# A nanobody against a Pseudarthrobacter cupin domain-containing protein

The target was a cupin domain-containing protein from Pseudarthrobacter: MTQKTASISAHLIRDAGNVTELDDWGPCPEATGQQMDTRGSYLWKDENGAEAGIWECTEGPSRWVLETNEFVHVLSGSMTITPDDGEPQFVGPGDTIFVPRAGAVTGNCTRHCASFT

The starting nanobody, numbered sequentially along its chain, was: QVQLVESGGGLVQPGGSLRLSCAASGFIDNIALMGWFRQDPGKEREFVAALILSNGITAYADSVKGRFTISRDNAKNTLYLQMNNPKPEDTAVYYCARRRRSSSMGGPLELDYWGQGTQVTVSS

Every judgment of binding came from a predicted interface, with structures and outcomes alike computed rather than measured.

## CDR3 and its neighbors on the target

The first step made P108→V in the binder's CDR3, where proline had rested against target W25 and Y42. According to the prediction, the substitution made the binder worse at holding the target, and it was dropped. Valine kept only Y42, and binder L109 lost its backbone hydrogen bond to W25. A β-branched residue may have distorted this part of the loop.

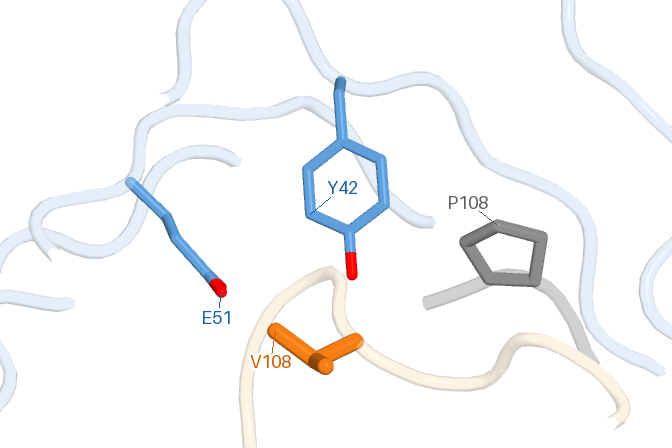
P108→V near target Y42 and E51, with the old binder laid onto the new pose, the old side chain gray, the new one orange and target residues blue. These views use one predicted model apiece and draw its polar contacts as dashes; the text follows the consensus of the predictions, so the two can differ.

The next step paired I57→Q in CDR2 with M105→L in CDR3. Isoleucine had lain along target T32, G33 and Q34, while methionine had touched W55 and W64 and bonded through its backbone to E70. The result was probably a worse binder, leaving the starting design as the incumbent. Leucine traded W55 for L66, glutamine found no lasting partner, and the pose shifted. Lost CDR2 packing was a plausible cause, though neither substitution was tested alone.

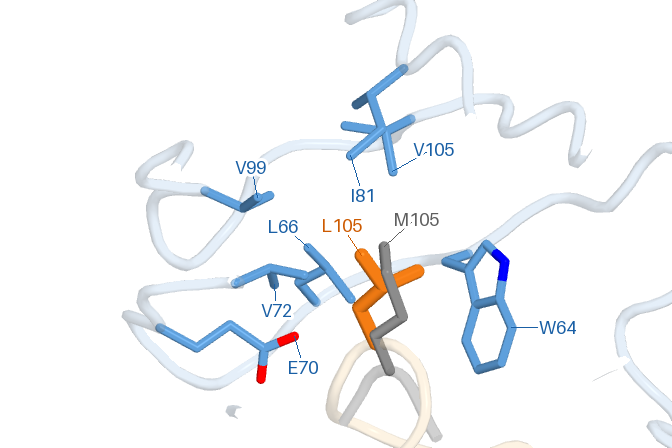
M105→L among target residues including W64, L66 and E70.

S103→T altered a CDR3 serine that lay against target E67 and shared a backbone hydrogen bond with it. Predicted association was favored over that of the incumbent, and the substitution was kept. Threonine preserved both interactions, while binder M105 gained contact with target L66. The added methyl group may have steadied the local backbone.

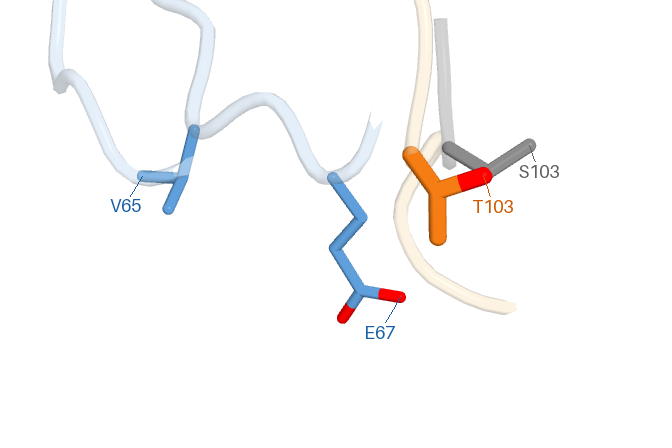
S103→T beside target V65 and E67.

L109→P replaced a leucine that had touched target P27 and P29 and bonded, backbone to backbone, with W25. Modelled affinity rose, and this design became the incumbent. Proline gave up those interactions and settled against W25, while binder R99 formed a hydrogen bond to the W25 backbone and M105 left target L66. Proline rings often sit well on aromatic faces, and this packing, with a stiffer loop, probably outweighed the losses.

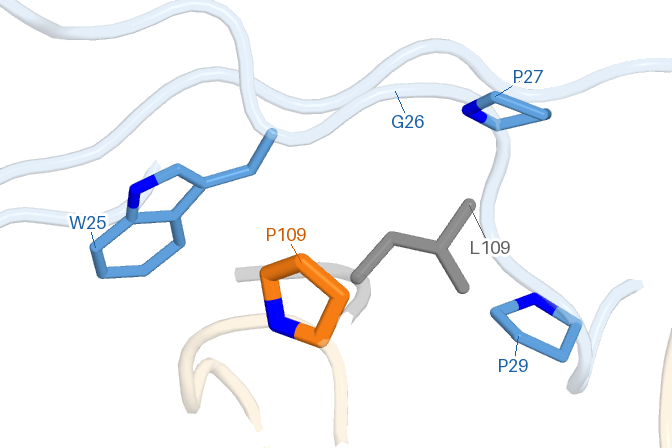
L109→P with target W25, G26, P27 and P29.

## CDR2 and the target loop around A31

N55→V changed a CDR2 asparagine that had hydrogen-bonded to the backbone of target A31. The prediction indicated a weaker hold, so asparagine stayed. Valine touched target T32 instead, and binder I52 lost contact with A31. The new packing apparently could not repay a hydrogen bond that valine's side chain was unable to make.

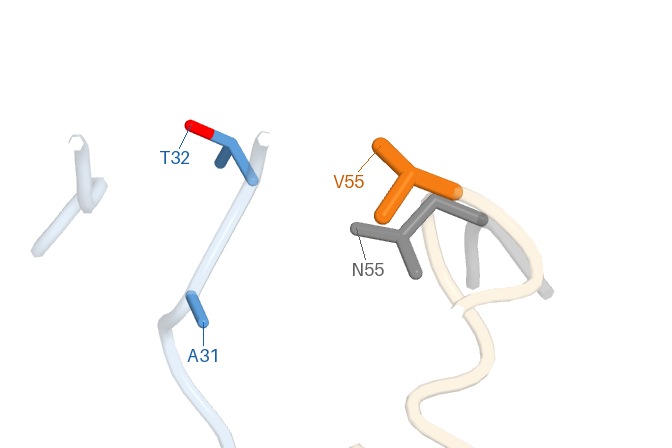
N55→V beside target A31 and T32.

I52→K put lysine where isoleucine had nestled against target P29 and A31. This was predicted to be a far worse binder and was discarded. No reliable pose emerged, so new contacts could not be read. A charge in that nonpolar contact would likely have been costly to strip of water.

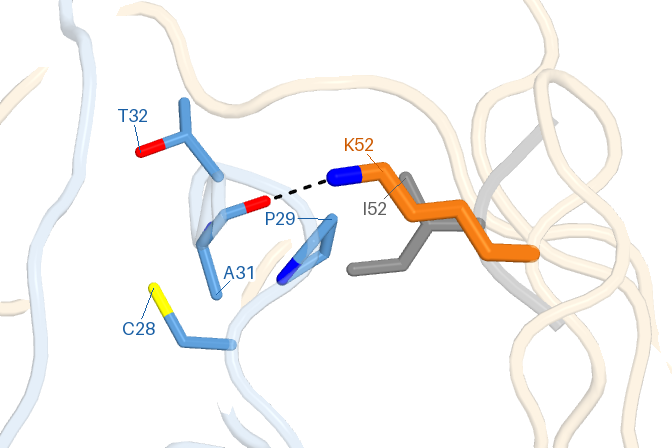
I52→K with target C28, P29, A31 and T32.

I57→R and P108→G came together, replacing an isoleucine on target T32 and G33 and a proline on W25 and Y42. For the binder carrying both, computed association was favored over that of the incumbent, and both were carried forward. Arginine lay against G33 and hydrogen-bonded to its backbone. Glycine only grazed the aromatic pair, but the binder's framework residue F37 now reached target W25 and G26. Either the new bond or a closer approach allowed by glycine could have supplied the gain.

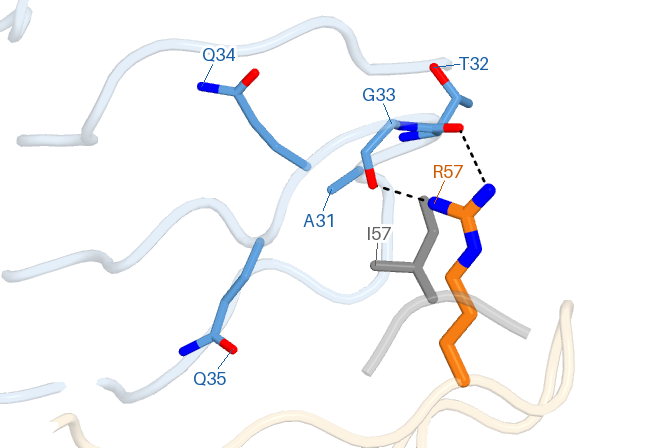
I57→R along the target stretch from A31 to Q35.

## CDR3 at the target's charged and aromatic residues

R101→K exchanged an arginine that had formed a salt bridge with target E67. Expected affinity was neither clearly raised nor lowered, and the incumbent stood. Lysine held no persistent contact, which suggested that the bridge contributed little, as is common for ion pairs exposed to water.

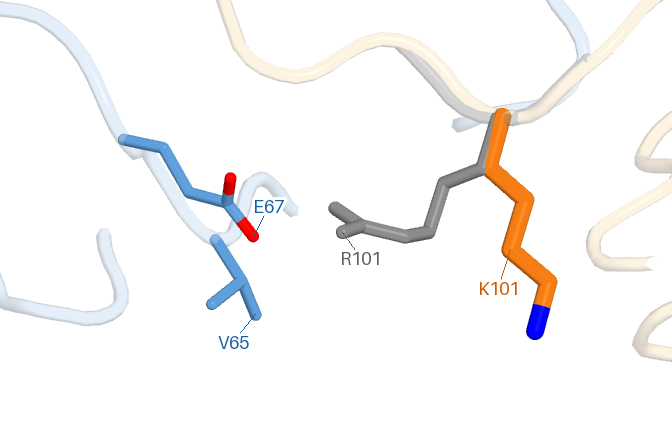
R101→K near target V65 and E67.

G106→A added a methyl group where glycine had just brushed target W55 and W64. By the prediction, the binder held the target about as well as before, and glycine was retained. Alanine packed against W55, but that addition was apparently too small to matter.

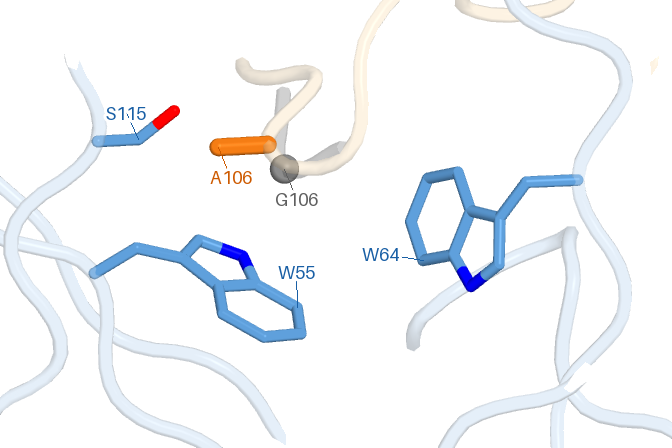
G106→A with target W55, W64 and S115.

T103→A was combined with the reversion P109→L, removing the threonine at target E67 and the proline at W25. The pair probably made a worse binder and was not adopted. Alanine kept the E67 packing and backbone bond, and leucine still touched W25, so the contacts did not explain the decline. A looser loop was one possibility, but neither substitution could be singled out.

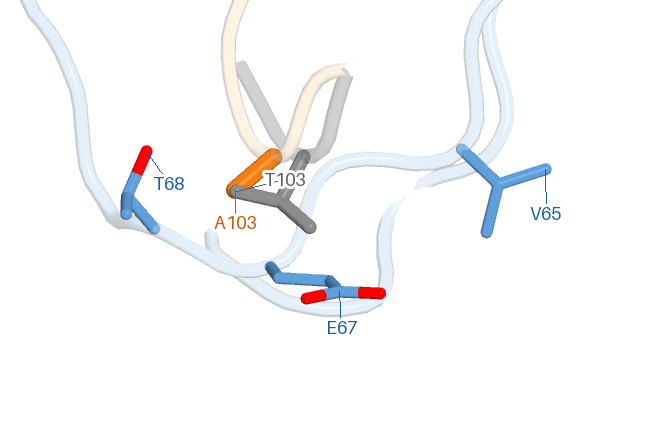
T103→A beside target V65, E67 and T68.

N55→V returned alongside E110→I. By now the asparagine only skimmed target A31, whereas the glutamate rested on Y42 and formed a salt bridge with K45. Modelled association was disfavored relative to the incumbent, which remained. Valine likewise skimmed A31, and isoleucine left both of glutamate's partners for W25. Losing the ion pair may have hurt, although N55→V had already been unfavorable alone.

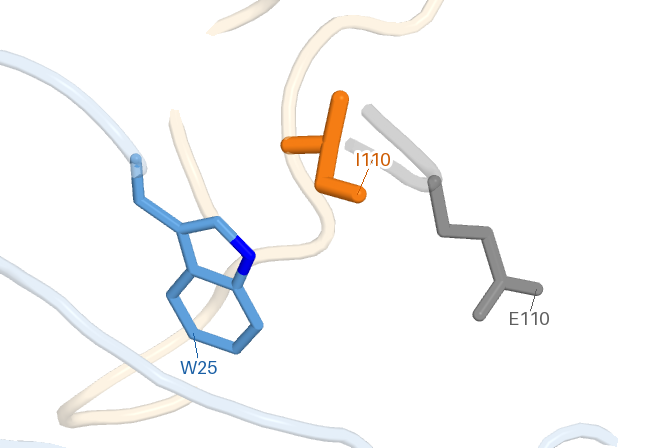
E110→I near target W25, with the old binder laid onto the new pose.

## The surface around target W25 and P27

L33→I in CDR1 was joined with G108→R in CDR3. Leucine had covered target P27 and P29, while glycine had made only glancing contact with W25 and Y42. Predicted affinity fell sharply, and both were rejected. The complex could not be modelled with confidence. Arginine may have crowded the aromatic pair, or isoleucine's branching may have fitted the prolines poorly.

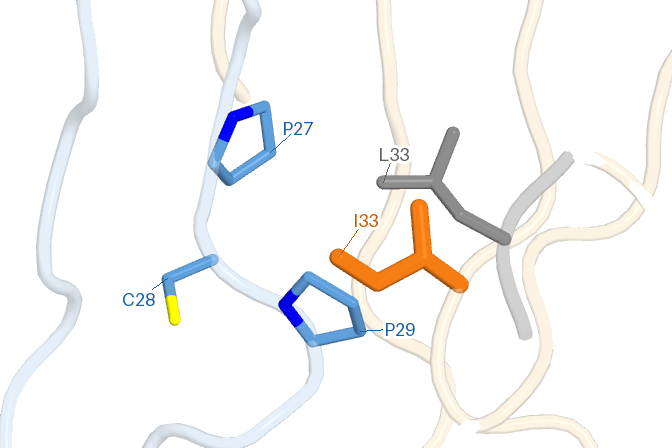
L33→I with target P27, C28 and P29.

G108→L changed that same glycine beside target W25 and Y42, this time alone. The prediction gave the binder a poorer hold, and glycine stayed. Leucine touched W25, Y42 and E51, while binder R57 lost its packing against target G33. As with valine earlier, the residue may have suited the loop's shape less well than glycine or proline, despite its added contacts.

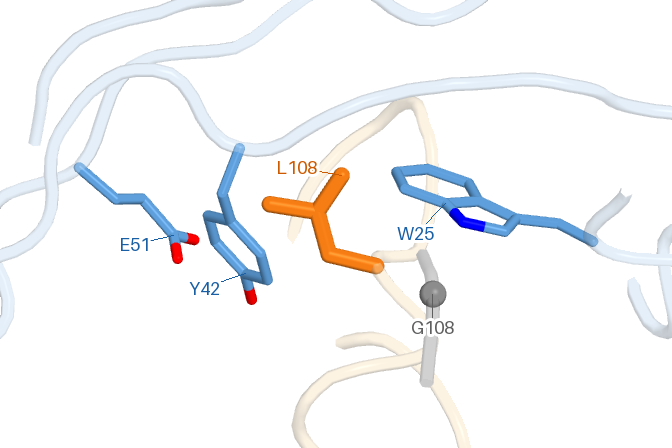
G108→L among target W25, Y42 and E51.

E110→G removed the binder side chain that had engaged target Y42 and K45. It probably yielded a worse binder and was set aside. Glycine scarcely reached Y42, and the salt bridge vanished. Together with the isoleucine variant, this suggested that glutamate's charge and reach were both useful here.

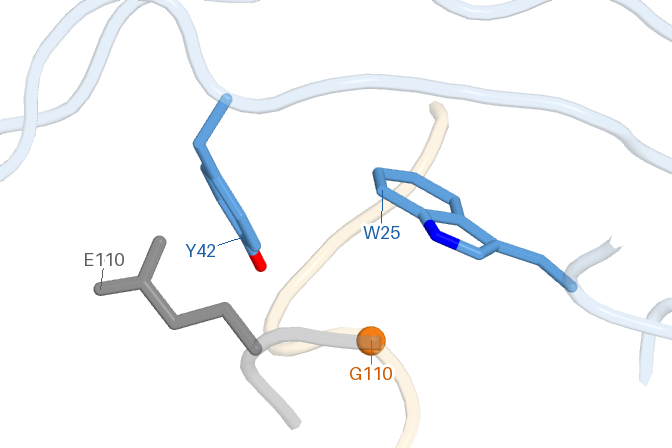
E110→G near target W25 and Y42, with the old binder laid onto the new pose.

A59→Y placed an aromatic ring in CDR2 where alanine had met target P27 and Q35. Computed association was strongly disfavored relative to the incumbent, and alanine was kept. Tyrosine touched the same partners, but binder L33, F37 and R57 lost packing against target P27, G26 and G33, respectively. The ring probably wedged the surfaces apart.

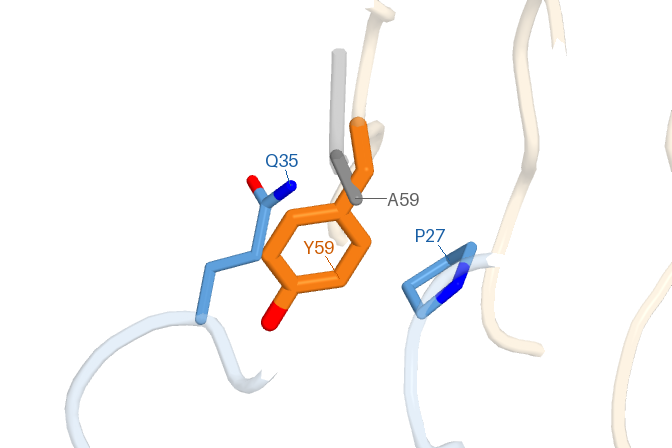
A59→Y beside target P27 and Q35.

## The interface as a whole

The best design carried I57→R, S103→T, P108→G and L109→P, and was predicted to bind far better than the start, with a confidently modelled interface. Its sequence was: QVQLVESGGGLVQPGGSLRLSCAASGFIDNIALMGWFRQDPGKEREFVAALILSNGRTAYADSVKGRFTISRDNAKNTLYLQMNNPKPEDTAVYYCARRRRSTSMGGGPELDYWGQGTQVTVSS

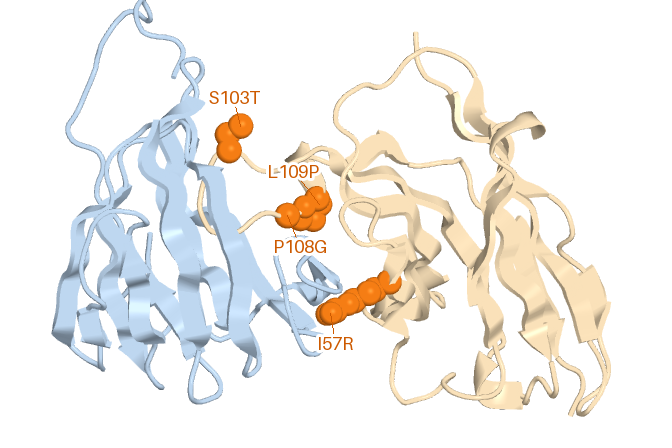
The whole final complex, with the target pale blue, the binder pale orange and side chains that differ from the start as orange spheres.

The predictions favored a close nonpolar fit over target W25 to P29, supplied by binder A32, L33, F37, F47, I52, a small A59 and the ring of P109. Hydrogen bonds to the target's backbone bordered this patch, from binder R99 to W25 and from R57 to G33. Arginine at 57 was supported only in company with glycine at 108.

In CDR3, the predictions favored threonine at 103 against target E67 and glutamate at 110 against Y42 and K45, while the flexible, nonpolar M105 lay among target W64, L66 and I81. Lysine at binder position 101 and alanine at 106 made little difference.

On the binder, they disfavored a positive charge at 52, valine in place of asparagine at 55, a large ring at 59, branched or long side chains at 108, and loss of the acid at 110. Preserving the fit of the whole surface appeared to matter more than adding contacts at any one position.